The antibody covered a patch of β-strands and loops on the MJ1316 RNA cyclic group end recognition domain-containing protein from Methanomicrobiales. A valine-rich hairpin near the C-terminus formed one side of this surface, and a stretch bearing glutamate, arginine and leucine formed the other.

Target sequence: MRTSQALLLRYRHDPSFEFSRVLVTYVDRGAPGDLSSVGGGEIVRLGPGFFDVLREERAVTVPYHRIRRISYDGVVVWEKE

Starting antibody Fv: VH: EVQLVESGAEVKKPGSSVKVSCKASGGTINNDAVSWVRQAPGQGLEWMGGILLSLGLTNYAQKFQGRVTITADRSTSTVYMELSGLRSEDTAVYYCARQKIGRDSQGMDLWGRGTLVTVSS VL: QSVLTQPPSASGTPGQRVTISCSGSSSNIRYFSVYWYQQLPGTAPKLLIYRDDKRPSGVPDRFSGSKSGTSASLAISGLRSEDEADYYCATFDDSLDAWVFGGGTKLTVL

The prefixes H: and L: mark the antibody's heavy and light chains, each numbered sequentially, and residues without a prefix belong to the target. Nothing was measured in a laboratory: every structure and every effect was computed. Each candidate was built on the best design so far and compared with it.

The first candidate carried H:Ser105Arg in CDR-H3, where the serine had only grazed Arg21 and Asp73. It ranked far worse, and no reliable binding arrangement emerged. A long, positive side chain may have been hard to fit so near Arg21, even with an aspartate close by.

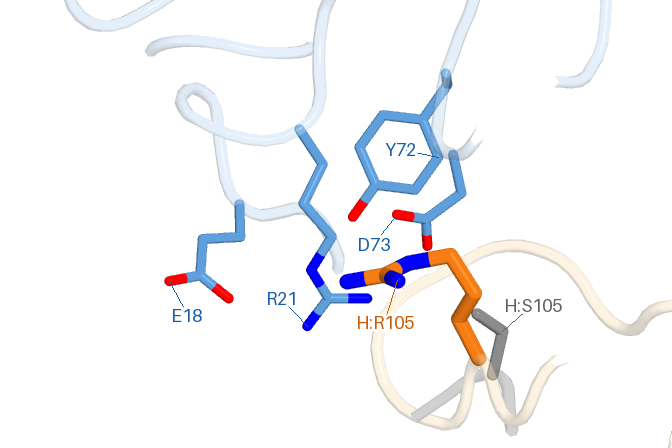
H:Ser105Arg is overlaid on the earlier design's pose near Arg21 and Asp73, with the old side chain gray, the new one orange and target residues blue. Only one of the repeated predictions is pictured each time, with dashes for its possible hydrogen bonds; the text goes by what most predictions agree on, which may be fewer bonds.

The next candidate paired H:Leu57Lys in CDR-H2 with L:Asp97Asn in CDR-L3. The leucine had rested against Val76, Val77 and Trp78, and the aspartate had formed a salt bridge with Arg69. The result was a predicted loss. Lysine only brushed Val76 and Glu79, asparagine hydrogen-bonded to Arg69, and H:Arg103 lost its packing against Phe17. Giving up nonpolar contact along the strand was a plausible cost, though the substitutions were not tested separately.

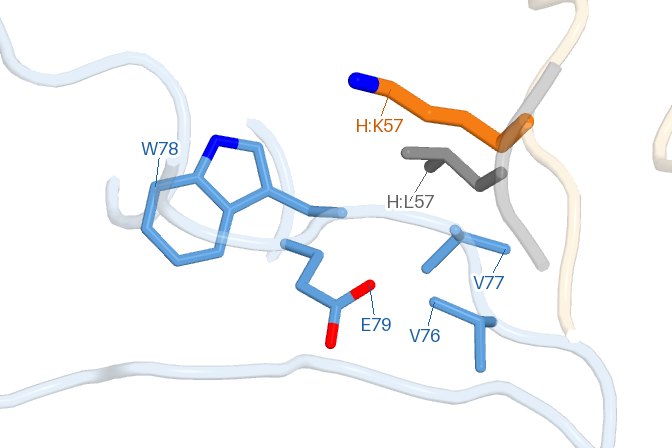
H:Leu57Lys is shown beside Val76, Val77, Trp78 and Glu79.

H:Ala33Gln, H:Leu52Ile and L:Arg51Lys came together. The CDR-H1 alanine had touched Val75, the CDR-H2 leucine Val75 and Val77, and the CDR-L2 arginine the like-charged Arg21. This candidate ranked far worse and could not be placed on the target with confidence. Glutamine or the β-branched isoleucine may have crowded Val75, but that remained a guess.

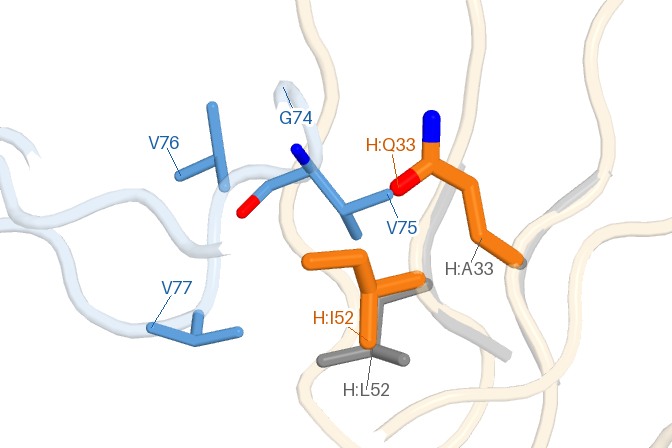
H:Leu52Ile and H:Ala33Gln are overlaid on the earlier design's pose beside Gly74 through Val77.

In CDR-H3, H:Gln99His was combined with H:Gly102Trp. The glutamine had hydrogen-bonded to the Asp73 backbone and leaned on Val75, while the glycine's backbone had bonded to Arg21. A large predicted loss followed. Histidine preserved the glutamine's contacts and added a bond to Asp73, but tryptophan lost the Arg21 bond and merely skimmed Ser16 and Phe17. Leu23 also exchanged contact with L:Phe32 for contact with L:Asp94. The bulky indole was the likelier cause, perhaps by displacing the loop.

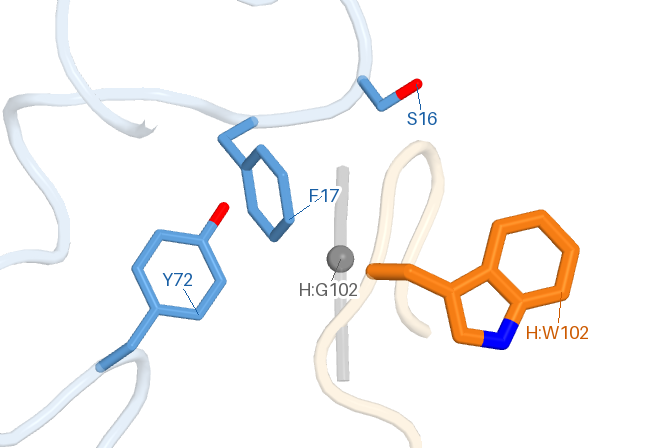
H:Gly102Trp is shown with Ser16, Phe17 and Tyr72.

L:Asp94Ala changed a CDR-L3 residue that had made only faint contact with Leu23. The candidate was predicted to bind better and became the best design so far. Alanine settled against Leu23. A carboxylate is costly to strip of water beside a hydrocarbon side chain, so a methyl group probably suited this spot better.

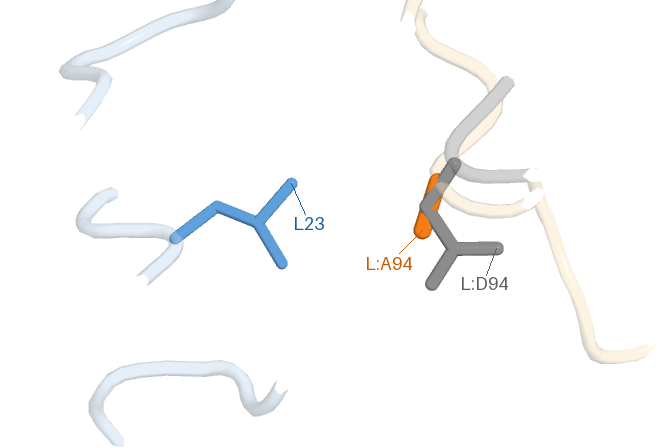
L:Asp94Ala is shown next to Leu23.

With that alanine in place, H:Leu57Tyr replaced a leucine that now touched Met1 as well as Val76, Val77 and Trp78. It ranked far worse. Tyrosine retained the strand contacts and reached Glu79, but no longer met Met1. These contacts did little to explain so large a drop.

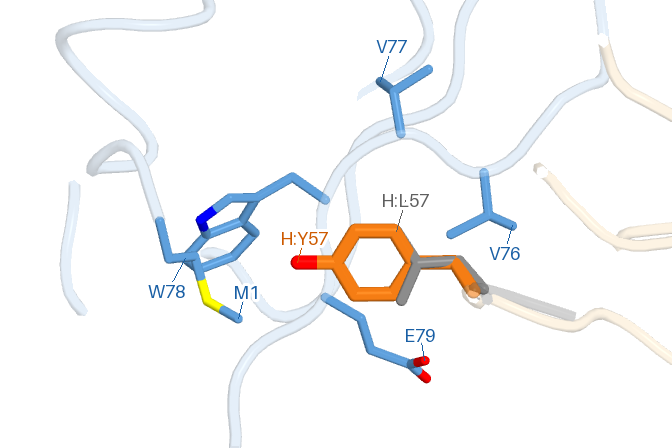
H:Leu57Tyr is shown among Met1 and Val76 through Glu79.

H:Leu57Phe put a ring without the hydroxyl at the same site, between Met1 and the strand. It ranked worse, though the drop was smaller than with tyrosine. Phenylalanine kept all of leucine's partners and added Glu79, while L:Phe92 gained contact with Leu23. Touching more of the target therefore did not ensure a gain. The site seemed to prefer leucine's shape to a flat ring, with the hydroxyl perhaps adding a further penalty.

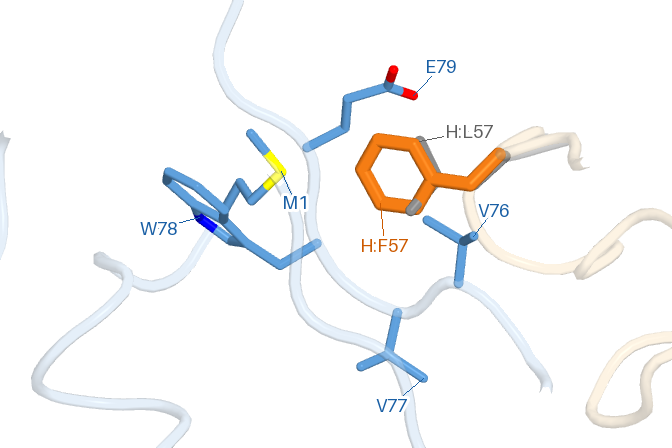
H:Leu57Phe is shown among Met1 and Val76 through Glu79.

Another candidate combined H:Thr58Ser, H:Asn59Arg and L:Asp97Arg. In CDR-H2, the threonine had grazed Val76 and the asparagine had lain against it, while the light-chain aspartate had paired with Arg69. The predicted loss was large, with no trustworthy model of the complex. Placing new positive charges near Arg69 while removing its acidic partner probably caused repulsion.

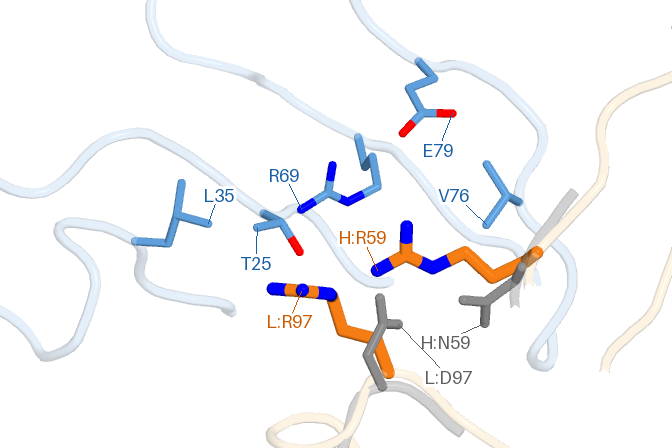
H:Asn59Arg and L:Asp97Arg are shown with Thr25, Leu35, Arg69, Val76 and Glu79.

L:Tyr31Leu and L:Phe32Leu replaced neighboring rings in CDR-L1. The tyrosine had touched and hydrogen-bonded to Glu42, and the phenylalanine had rested on Leu23. The pair ranked better and was carried forward. Both leucines lay only loosely against Leu23, with L:Leu31 also brushing Gly39 and Glu42. Elsewhere, L:Phe92 gained contact with Leu23 and H:Ile101 lost contact with Tyr72. Smaller side chains may have let the light chain settle around Leu23, although the contacts gave no clear explanation.

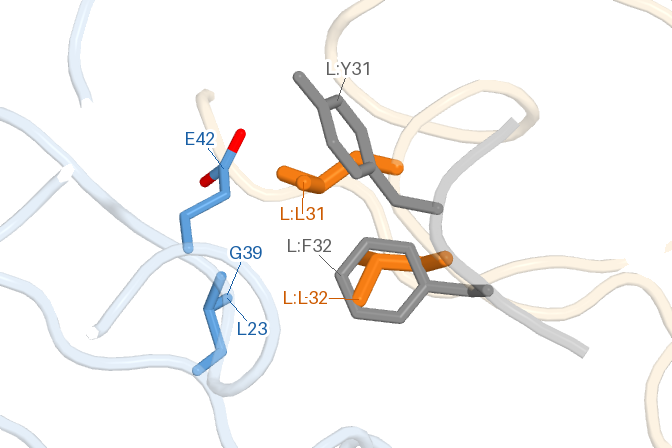
L:Tyr31Leu and L:Phe32Leu are shown near Leu23, Gly39 and Glu42.

H:Leu55Ile, H:Gly56Asp and L:Asp97Thr followed. In CDR-H2, the leucine had scarcely reached Val77 and the glycine had no steady partner, while the aspartate had lain against Arg69 in a salt bridge. This was a predicted gain, and all three substitutions were kept. Threonine touched and hydrogen-bonded to Arg69, isoleucine grazed Met1 and Val77, and H:Asp56 stayed clear of the target. The H:Gly102 backbone gained a bond to Tyr72 and L:Leu32 closed on Leu23, while H:Asn59 lost a bond to Arg69. No single substitution could take the credit, but the salt bridge appeared dispensable.

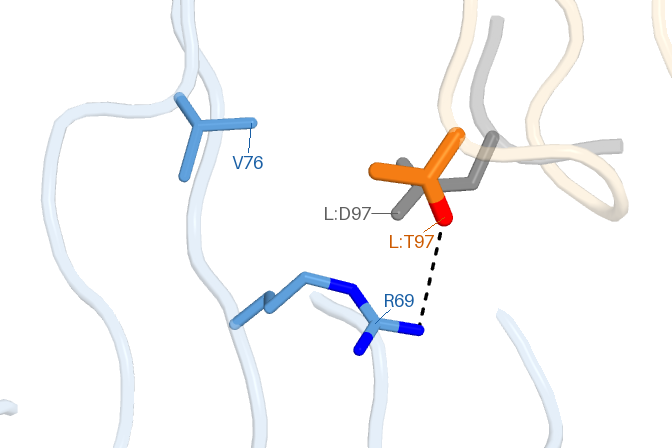
L:Asp97Thr is shown with Arg69 and Val76.

H:Asn59Val was then paired with L:Trp99Tyr. The asparagine had touched Val76, and the CDR-L3 tryptophan had covered Gly74 and hydrogen-bonded to its backbone. The candidate was predicted to bind worse. Valine still met Val76 and tyrosine still met Gly74, but the hydrogen bond disappeared. L:Phe92 gained Val76, yet both it and L:Leu31 left Leu23, and H:Leu52 left Val75. The indole's bond may have helped hold the hairpin in position.

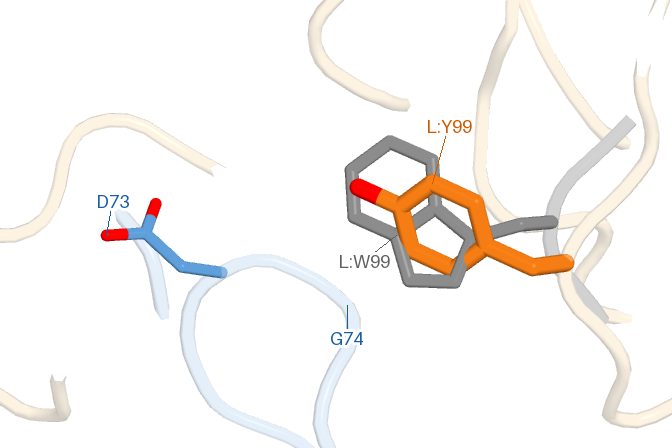
L:Trp99Tyr is shown beside Asp73 and Gly74.

The next set was H:Leu57His, H:Thr58Tyr and L:Leu31Ser. The heavy-chain leucine had spanned Val76, Val77 and Trp78, the threonine had brushed Glu79, and the light-chain leucine had touched Leu23. It ranked worse. Histidine kept Val76 and hydrogen-bonded to Glu79 but gave up Val77 and Trp78, although H:Ile55 moved against Val77. Neither tyrosine nor serine found a steady partner. The new polar bond probably did not repay the lost nonpolar contact.

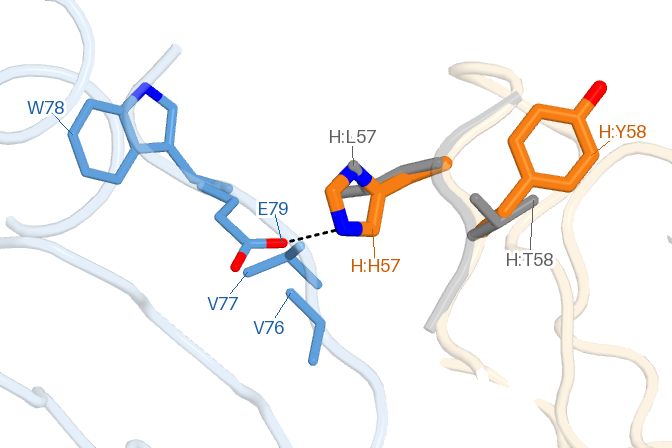
H:Leu57His and H:Thr58Tyr are shown along Val76 through Glu79.

H:Gly102Leu and L:Arg51Asp both altered neighbors of Arg21. The glycine's backbone had bonded to Arg21 and Tyr72, and the arginine had lain against Arg21 despite their shared charge. A predicted loss resulted. Aspartate formed a salt bridge with Arg21 but sat near the negative Asp73, and leucine kept only the Tyr72 bond. New bonds from H:Ser105 to Arg21 and L:Tyr35 to Asp73, and contact between H:Arg103 and Phe17, did not offset the changes. Charge reversal may have traded one repulsion for another, and leucine, like tryptophan, may have been too bulky.

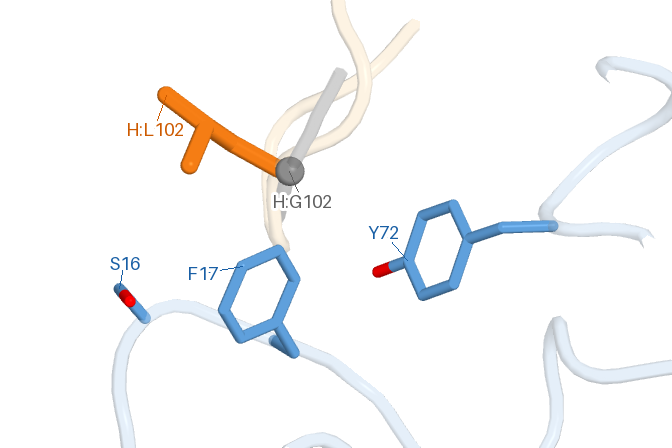
H:Gly102Leu is shown with Ser16, Phe17 and Tyr72.

H:Gly102Ser came with L:Leu32Met, replacing the same backbone-bonded glycine and a leucine that touched Leu23. The ranking was essentially unchanged, and neither substitution was adopted. Serine preserved the bonds to Arg21 and Tyr72, and methionine stayed against Leu23. H:Ile101 regained Tyr72 and H:Arg103 regained Phe17. A small side chain seemed compatible with the loop's shape.

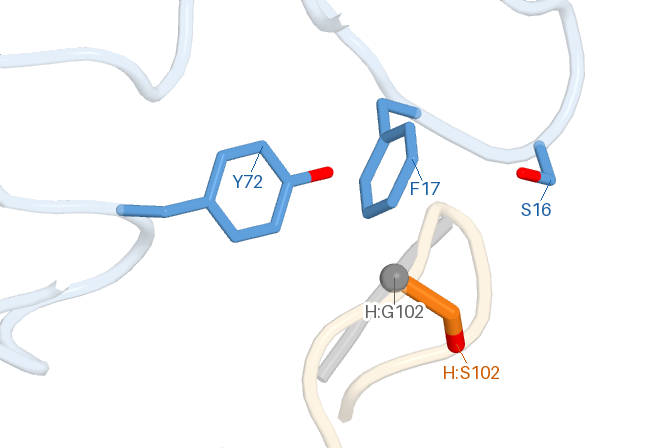
H:Gly102Ser is shown with Ser16, Phe17 and Tyr72.

L:Leu32Gln and L:Arg51Lys changed the residues resting against Leu23 and Arg21, respectively. This candidate ranked about level with the best design so far, which was retained. Glutamine only skimmed Leu23 and Gly74. Lysine stayed beside Arg21 and added a salt bridge with Glu18, while the H:Ser105 backbone bonded to Arg21. The effects may have cancelled, or both may have been small. This tolerance suggested that the heavy-chain substitutions had been the problem when L:Arg51Lys first appeared.

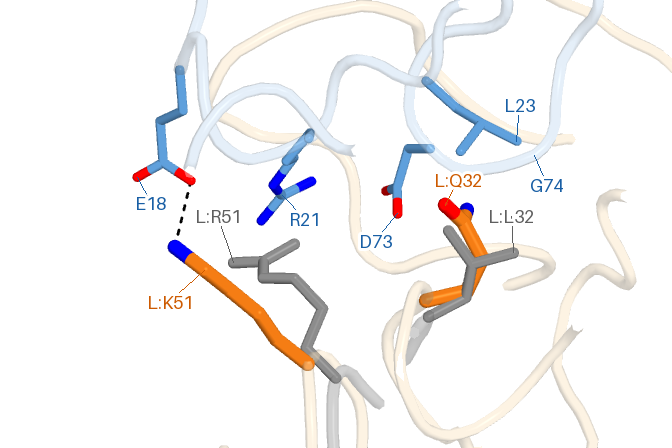
L:Arg51Lys and L:Leu32Gln are shown with Glu18, Arg21, Leu23, Asp73 and Gly74.

L:Ala94Leu enlarged the CDR-L3 side chain that sat against Leu23. It was predicted to bind worse. The leucine touched Ser37 instead, and L:Leu31, L:Leu32 and L:Phe92 all lost contact with Leu23. The position apparently needed to be small as well as nonpolar, with extra bulk disturbing the surrounding cluster.

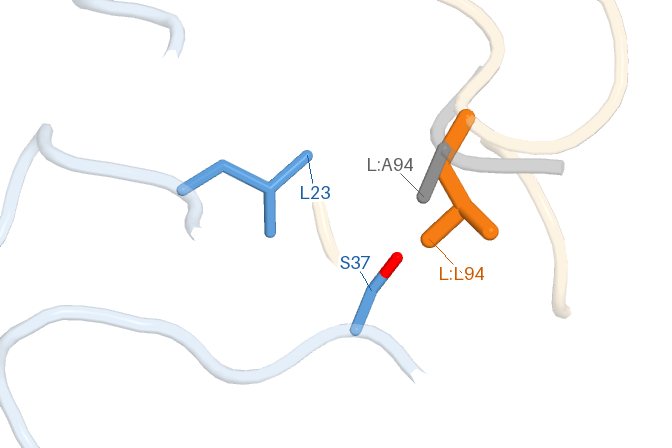
L:Ala94Leu is shown with Leu23 and Ser37.

The best design overall carried H:Leu55Ile, H:Gly56Asp, L:Tyr31Leu, L:Phe32Leu, L:Asp94Ala and L:Asp97Thr. It ranked far better than the starting antibody, and its interface was predicted with confidence.

Final sequence: VH: EVQLVESGAEVKKPGSSVKVSCKASGGTINNDAVSWVRQAPGQGLEWMGGILLSIDLTNYAQKFQGRVTITADRSTSTVYMELSGLRSEDTAVYYCARQKIGRDSQGMDLWGRGTLVTVSS VL: QSVLTQPPSASGTPGQRVTISCSGSSSNIRLLSVYWYQQLPGTAPKLLIYRDDKRPSGVPDRFSGSKSGTSASLAISGLRSEDEADYYCATFDASLTAWVFGGGTKLTVL

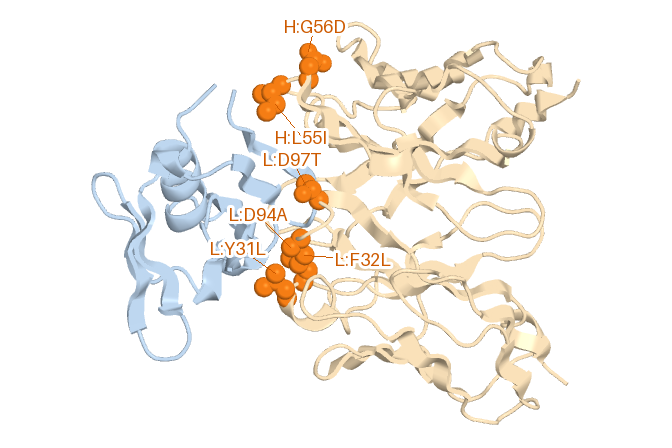
The whole final complex is shown with the target pale blue, the antibody pale orange and the side chains that differ from the start as orange spheres.

The predictions favored a closely fitted nonpolar cover for Val75 through Trp78, supplied by H:Ala33, H:Leu52, H:Ile101 and especially H:Leu57, where no replacement did as well. Around Leu23 they favored a compact cluster of L:Leu31, L:Leu32, L:Phe92 and a small, uncharged L:Ala94, with some latitude at L:Leu32.

The polar part of the modelled interface relied heavily on backbone hydrogen bonds: H:Gln99 to Asp73, L:Trp99 to Gly74, and H:Arg103 to Pro15, Ser16 and Phe17. H:Arg103 also paired with Glu18, though it was never varied. Glycine or serine at H:102 preserved the bonds to Arg21 and Tyr72, and a neutral threonine at L:97 was enough for Arg69.

The predictions argued against rings at H:57, arginine at H:105, and either an acid or a bulky side chain at L:94. Less directly, because those substitutions came in groups, they also disfavored bulk at H:102, crowding near Val75, loss of the L:Trp99 indole and added positive charge beside Arg69.